The target is a DUF6884 domain-containing protein from Bacillaceae.

Target sequence: MKTLCIIPCGKKKIWDINPSAGAVQAQHAYVGDLHKKSQAYADVFCSDYRILSAKHGFLGKDDILYENYDVSFNHQKKYQISRERLKDQVKQEGLAEFDSIIALTGRKYIPVIYSVFPETADIQYPLYNQKGIGYILQALAKAVQEEKPLSWSGIL

Starting binder: GEALSHEEFLELGRRLIAEEDEDEFFSLLLSVDDDDFLDEDEEFGELIEAYIEFVREKRRRRQ

Co-folded model of the target and the binder:
């Protein structure tokens, strides 16, 4: 069984703490707690992961990022990934060929993921009903510590 | 200001779903700060569910 994890990037980046870091791989670019705990979860429970970025779409571990190209994409529409480009990434990288997809992103990305994957994809949103960032972080950490994956009831 | 209030954001989101303007709805969602989880926001939850239902109905119409 091959499982793909889609994990959040978050706002905090390596260049916020080391402005001289230069070009880095995507797996090292995001340093927020949610990202790190999501990456740890994916390493234990999933076959592979992608980081979902509003600017870049689905980033693989080895994709190279430059801070000097990262303007605040949360407020600049022209730097946002398009819906069609995300669909292209899903096809070109074979993301729908995994047996299941585990989305650990924040709630704003659930409609994004739902709409760009084919209808037949098995997508689970195990954090959807967690109310509060503290509970989300605790759930991820506990799953890794206990080696027991989060469950999904299947209700959106 | 130029920033949308919470109510203006939700109203625009509902309008974009009703107009079936998926690309603008997508852009609206991507404009939310990644650290703003909105996980306790019931109205935002309802907006997300409305979009998901719209996608389901669109897929059904293709059958």
């Amino acid at each position: 069984m091959k499982t793909l994890c889609i994990i959040p990037c978050g706002k905090k980046k390596i260049w916020d703490i080391n402005p001289s870091a230069g070009a880095v791989q995507a797996q090292h670019a995001y340093v927020g707690d949610l990202h790190k705990k999501s990456q740890a979860y994916a390493d234990v429970f999933c076959s592979d992961y992608r980081i979902l970025s509003a600017k870049h779409g689905f980033l693989g571990k080895d994709d190279i990022l430059y801070e000097n190209y990262d303007v605040s994409f949360n407020h600049q529409k022209k730097y946002q990934i398009s819906r069609e480009r995300l669909k292209d990434q899903v096809k070109q990288e074979g993301l729908a060929e995994f047996d299941s997809i585990i989305a650990l992103t924040g709630r704003k990305y659930i409609p994004v993921i739902y709409s760009v994957f084919p209808e037949t994809a098995d997508i689970q949103y195990p954090l959807y009903n967690q109310k509060g960032i503290g509970y989300i972080l605790q759930a991820l950490a506990k799953a890794v510590q206990e080696e027991k994956p989060l469950s999904w009831s299947g209700i959106l | 200001g130029e920033a949308l209030s919470h109510e203006e954001f939700l109203e625009l989101g509902r309008r974009l779903i009703a107009e079936e303007d998926e690309d603008e709805f997508f852009s609206l969602l991507l404009s939310v700060d990644d650290d703003d989880f909105l996980d306790e926001d019931e109205e935002f939850g309802e907006l997300i569910e409305a979009y998901i239902e719209f996608v389901r109905e669109k897929r059904r119409r293709r059958q």

Every structure and change in binding described here is a computer model's prediction, not an observation.

What does p.Ile48Val/p.Tyr51Phe do to the starting binder?

Prediction: The model finds it less likely to bind. In the binder's third helix, the shorter Val48 still meets target Pro111 but no longer reaches Arg107, while Phe51 keeps tyrosine's contacts with target Pro111 and Ser115. Lost reach may be the cost, though neither edit is tested alone. The starting design stays.

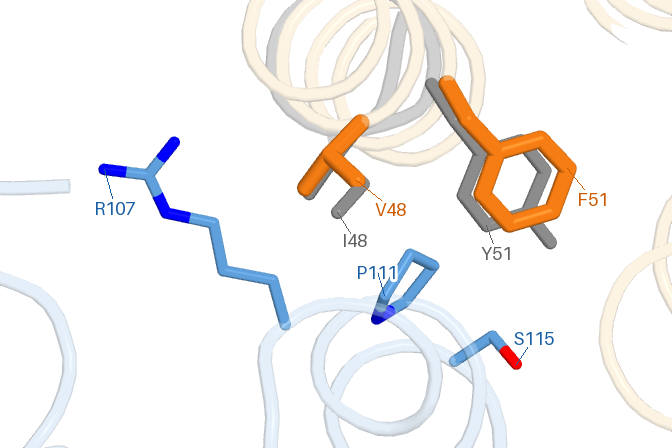
The p.Ile48Val/p.Tyr51Phe edits beside target Arg107, Pro111 and Ser115, with old side chains gray, new ones orange and target residues blue. Only one of the repeated predictions is pictured each time, with dashes for its possible hydrogen bonds; only those that persist from model to model count as bonds in the text.

How does the starting binder fare with p.Phe26Ile/p.Asp39Phe?

Prediction: It is more likely to bind, by the model. In the second helix, Ile26 stays against target Arg83 and Val112, trading Leu86 and Val116 for Pro111 and Ser115. In the binder's loop, Phe39 keeps a backbone hydrogen bond to target Arg107 but gives up Gly132. This round cannot divide the credit. Both edits enter the best design so far, on which the next edits build.

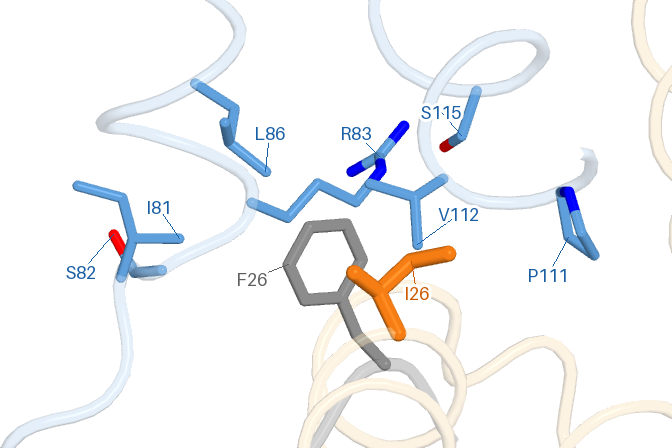
Edit p.Phe26Ile among target Arg83, Leu86, Pro111, Val112 and Ser115.

What follows from p.Glu22Pro/p.Asp23Met?

Prediction: Binding becomes far less likely in the model. Both second-helix acids form salt bridges with target Arg83, and Glu22 also hydrogen-bonds to target Ser115. Pro22 holds no lasting contact and Met23 only grazes the target, so removing both of the arginine's charged partners probably explains the fall. The pair is dropped.

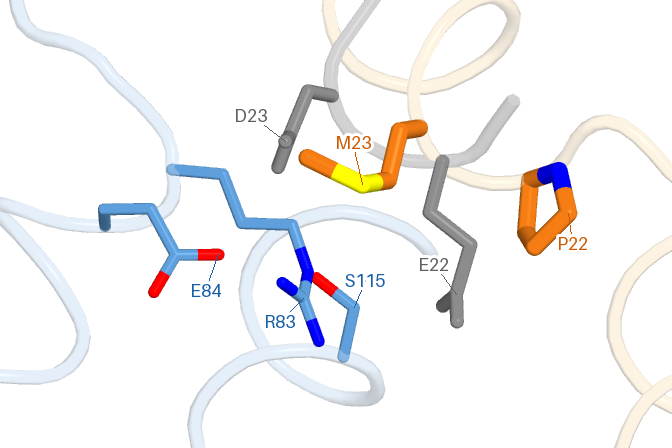
Edits p.Glu22Pro/p.Asp23Met near target Arg83, Glu84 and Ser115.

Does p.Asp35Glu change the picture?

Prediction: The modelled chance of binding is about the same. Either acid at this loop position forms a salt bridge with target Lys11, which seems to tolerate the extra length, although binder Asp33 loses its own bridge to that lysine. Asp35 stays.

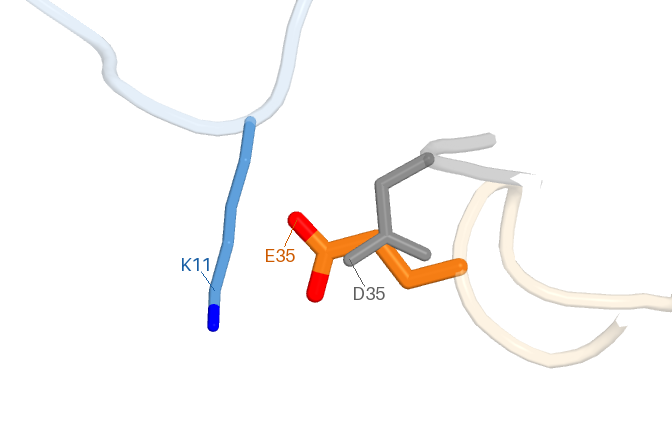
Edit p.Asp35Glu beside target Lys11.

And p.Asp33Pro, in the same loop?

Prediction: The model sees little difference. Proline gives up the salt bridge to target Lys11 and only brushes Lys108. That bridge appears dispensable, perhaps because binder Asp35 also pairs with Lys11. The edit is not adopted.

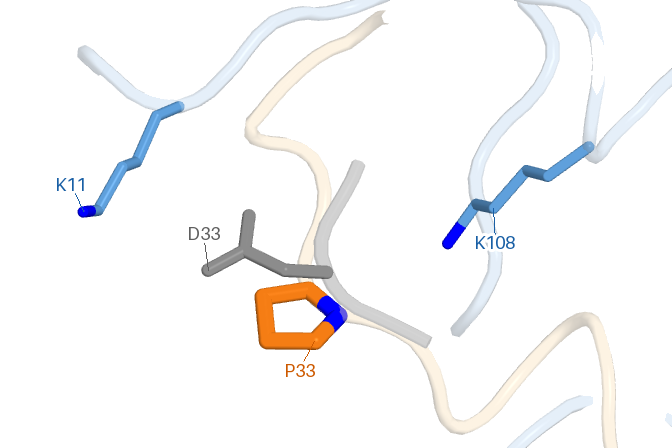
Edit p.Asp33Pro with target Lys11 and Lys108.

What about p.Asp34Glu/p.Phe39Leu?

Prediction: The design is about as likely to bind, by the model. Binder Glu34 loses the salt bridge to target Lys108, but keeps the hydrogen bond to Tyr109 and reaches Cys9, Gly10 and the backbone of Ala54. Binder Leu39 preserves the backbone bond to target Arg107. Gains and losses may cancel, and neither edit is kept.

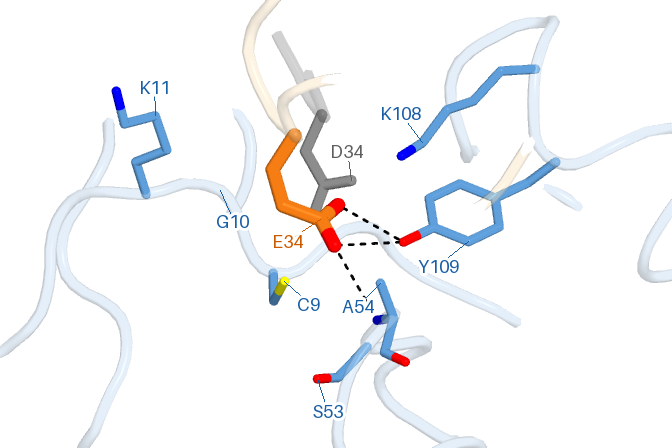
Edit p.Asp34Glu among target Cys9, Gly10, Ala54, Lys108 and Tyr109.

How does the design respond to p.Phe37Leu/p.Arg59Pro?

Prediction: The model rates it much less likely to bind. Loop position 37 contributes little contact with either side chain. Binder Arg59, however, hydrogen-bonds to the backbone of target Tyr114 and Phe117 and lies against Glu119. Proline loses all of this and may disrupt the third helix, making it the likelier culprit. Both edits are discarded.

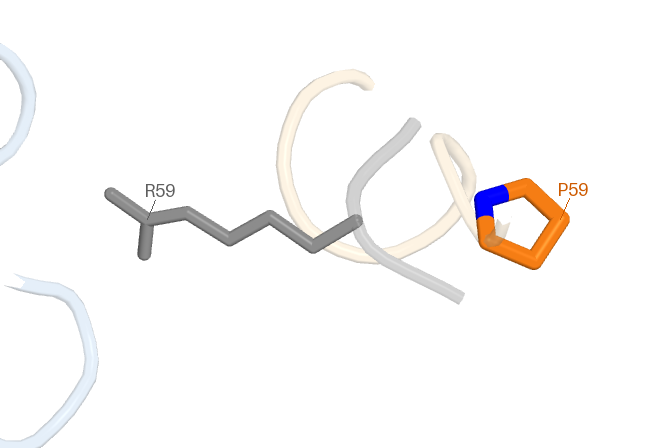
Edit p.Arg59Pro, with the old binder overlaid on the new pose.

What comes of p.Glu22Asp/p.Phe44Glu?

Prediction: Modelled binding is far less likely. Binder Asp22 retains the salt bridge to target Arg83 but not the hydrogen bond to Ser115. In the third helix, Phe44 rests against target Arg107 and Lys108, whereas Glu44 settles on neither despite its opposite charge. These long side chains may offer a better surface for a ring than for an acid. The pair is set aside.

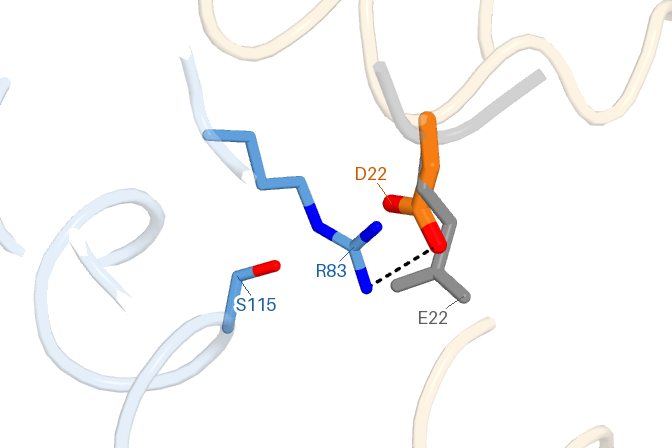
Edit p.Glu22Asp near target Arg83 and Ser115.

Where does p.Glu22Arg/p.Ile52Ala lead?

Prediction: It leads to a design much less likely to bind, by the model. Binder Arg22 replaces a salt bridge with a positive charge next to target Arg83. In the third helix, Ala52 still touches target Leu156 but loses Tyr114. Repulsion and thinner packing could both contribute, and neither edit survives.

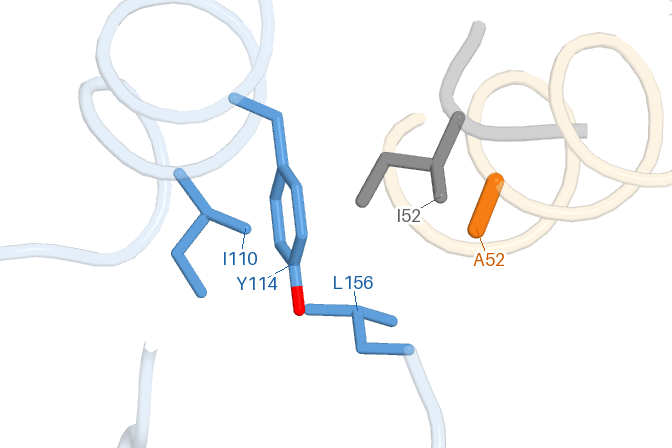
Edit p.Ile52Ala with target Ile110, Tyr114 and Leu156.

What happens with p.Glu22Pro/p.Gly45Asn?

Prediction: The computed likelihood of binding drops sharply. Binder Pro22 touches target Arg83 but has no salt bridge or bond to Ser115. Third-helix Asn45 gains a hydrogen bond to target Arg107, yet binder residues 39, 41 and 48 lose their hold on that arginine, so the newcomer may displace them. Both edits are dropped.

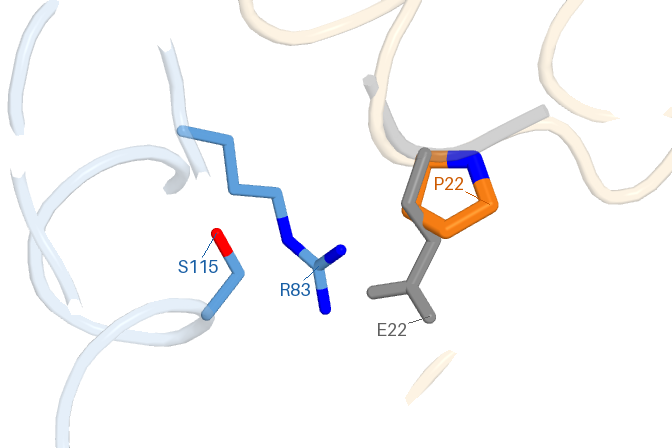
Edit p.Glu22Pro beside target Arg83 and Ser115.

What does p.Arg56Met do on its own?

Prediction: It makes the design less likely to bind in the model. Third-helix Arg56 hydrogen-bonds to target Tyr114, while methionine has no comparable donor and finds no lasting partner. Binder Arg59 also loses its bond to target Phe117, suggesting a looser helix end. Arg56 stays.

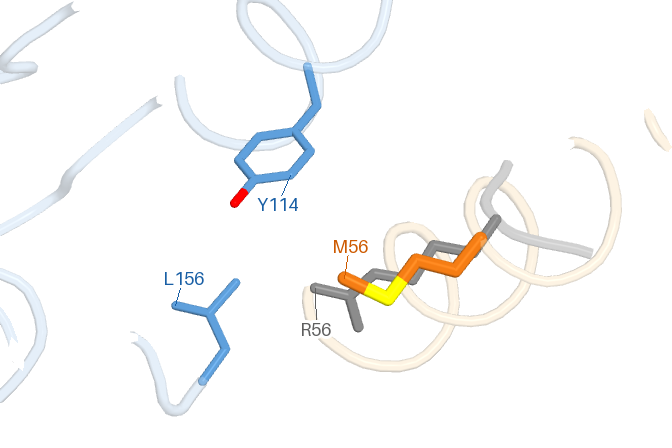
Edit p.Arg56Met near target Tyr114 and Leu156.

How does p.Asp41Thr fare?

Prediction: By the model, binding is more likely. Either residue at this loop position bonds to target Arg107 through the backbone, so its own contacts do not explain the gain. Nearby, binder Glu40 adds a backbone bond to that arginine and Phe39 settles against target Lys108, hinting at a better-seated loop. Thr41 joins the best design so far.

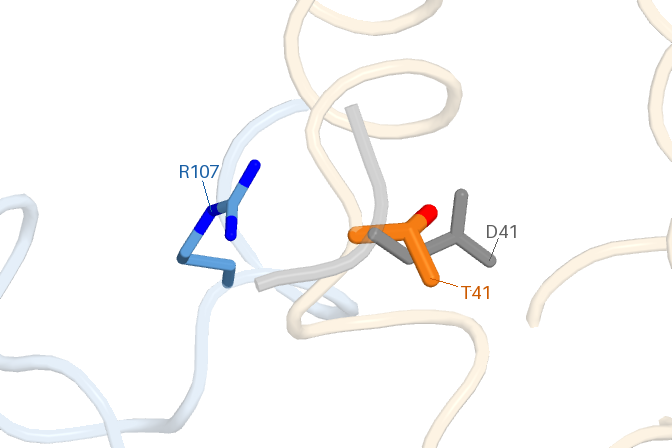
Edit p.Asp41Thr beside target Arg107.

What if p.Phe39Asp restores the original loop residue?

Prediction: The model judges binding less likely. Binder Asp39 keeps the backbone bond to target Arg107 but loses the ring's contact with Lys108. With Thr41 present, nonpolar contact here seems worth more than a negative charge. Phe39 remains.

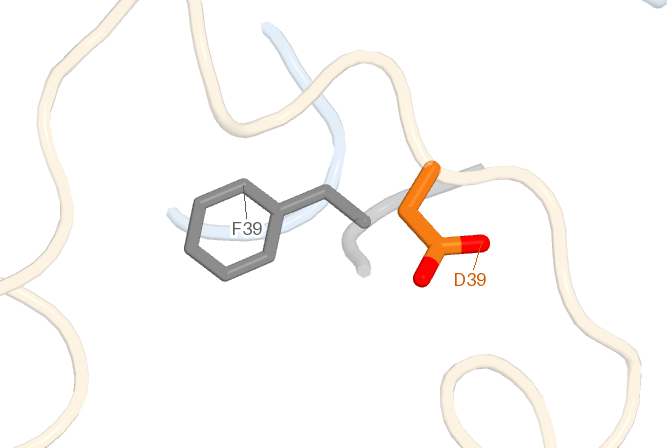
Edit p.Phe39Asp, with the old binder overlaid on the new pose.

And if p.Ile26Phe does the same in the second helix?

Prediction: This design is less likely to bind, by the model. The ring reaches target Ser82 and Leu86 but leaves Ser115, and binder Glu22 loses its hydrogen bond to that serine. Compact isoleucine probably lets the helix sit better, and it is retained.

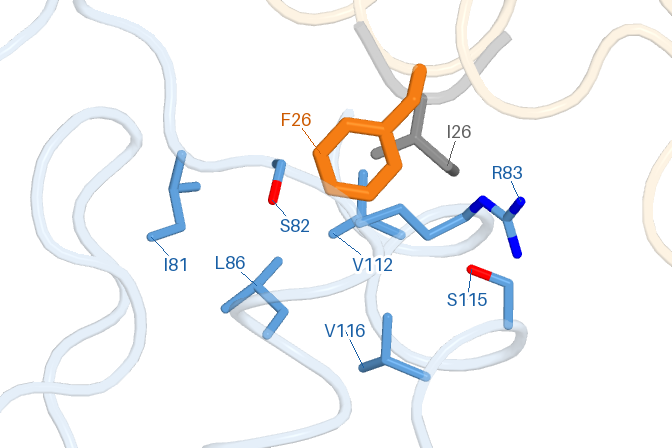
Edit p.Ile26Phe among target Ser82, Arg83, Leu86, Val112 and Ser115.

What is the effect of p.Ile26Trp/p.Thr41Asp?

Prediction: The design becomes far less likely to bind in the model. Binder Trp26 touches more of the target and hydrogen-bonds to the backbone of Ile81, but binder residues 22 and 26 both lose target Ser115. Asp41 keeps its backbone bond to target Arg107, while binder Phe39 leaves Lys108. Excess bulk and the reversal of a helpful loop edit may share the blame. Neither is kept.

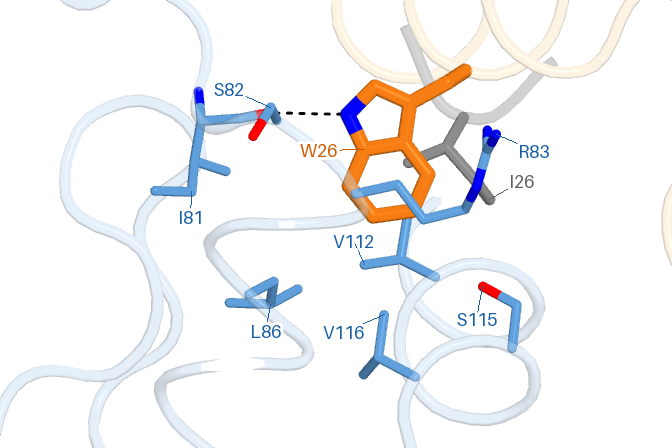
Edit p.Ile26Trp among target Ile81, Arg83, Leu86, Val112 and Ser115.

Does p.Gln63Glu matter?

Prediction: The modelled likelihood of binding hardly moves. The binder's terminal Gln63 only skims target Glu119, and glutamate makes no lasting contact, so the position seems peripheral. Gln63 stays.

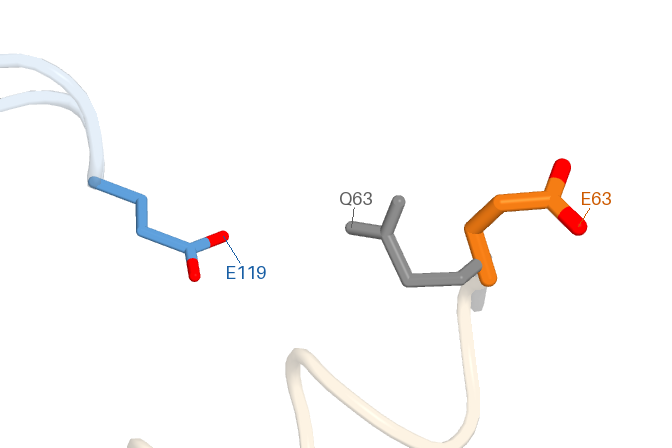
Edit p.Gln63Glu near target Glu119.

What does the model make of p.Leu30Gln/p.Phe44Gln?

Prediction: It finds binding much less likely. Second-helix Leu30 nestles among target Ala54, Gln80, Ile81 and Tyr109, and glutamine trades all that for one hydrogen bond to the Ile81 backbone. Binder Gln44 loses target Arg107 and Lys108. Polar side chains appear to be poor substitutes for this packing, though their separate costs are unknown. Both edits are dropped.

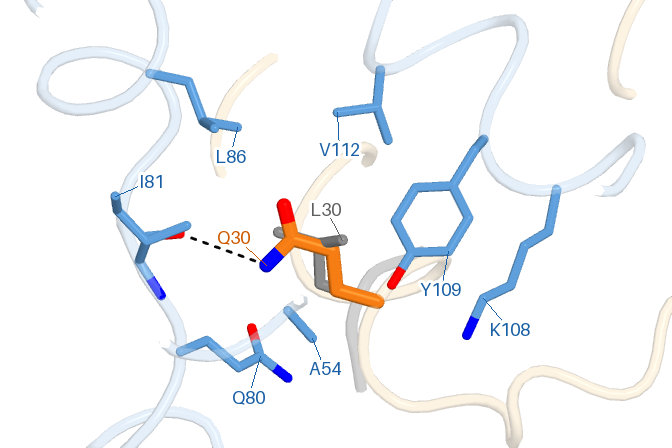
Edit p.Leu30Gln among target Ala54, Gln80, Ile81 and Tyr109.

How does p.Asp34Trp/p.Arg56Met turn out?

Prediction: Binding is far less likely, by the model. Binder Trp34 abandons the salt bridge to target Lys108 and the hydrogen bond to Tyr109, while Met56 forfeits bonds to target Tyr114 and the Leu156 backbone. Met56 alone costs less on an earlier design, suggesting that tryptophan adds to the damage. The pair is discarded.

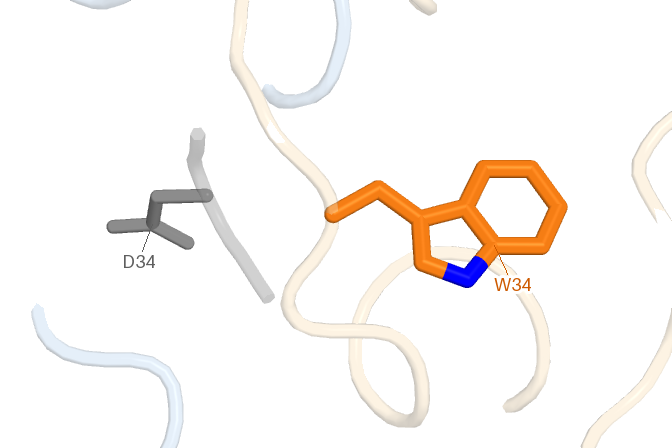
Edit p.Asp34Trp, with the old binder overlaid on the new pose.

The best design overall carries p.Phe26Ile/p.Asp39Phe/p.Asp41Thr. The model is confident in its interface and rates it far more likely to bind than the start.

Final binder: GEALSHEEFLELGRRLIAEEDEDEFISLLLSVDDDDFLFETEEFGELIEAYIEFVREKRRRRQ

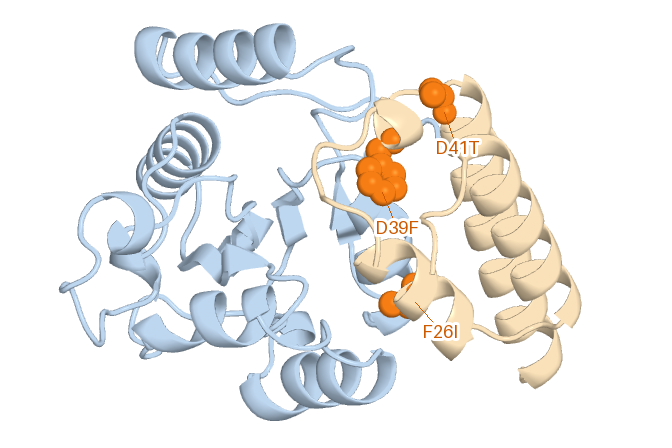
The final complex, with the target pale blue, the binder pale orange and the side chains that differ from the start as orange spheres.

For this target, the predictions favor a nonpolar core with well-placed charges around it. In the binder's second helix, that means isoleucine rather than an aromatic ring at 26, Leu30 against target Tyr109, and acids at 22 and 23 facing target Arg83. In the loop, they favor an acid at 34 near target Tyr109, a hydrophobic residue at 39, and Thr41, with the backbone of 39 to 41 holding target Arg107. In the third helix, they favor Phe44, Ile48 and Ile52 for packing, with Arg56 and Arg59 hydrogen-bonding around target Tyr114.

Binder positions 33 and 63 look tolerant, and 35 accepts either acid. The predictions argue against polar or smaller replacements in the core, a positive charge facing target Arg83, tryptophan at 26 or 34, and proline at 22 or 59, although these warnings rest on paired edits whose individual effects remain uncertain.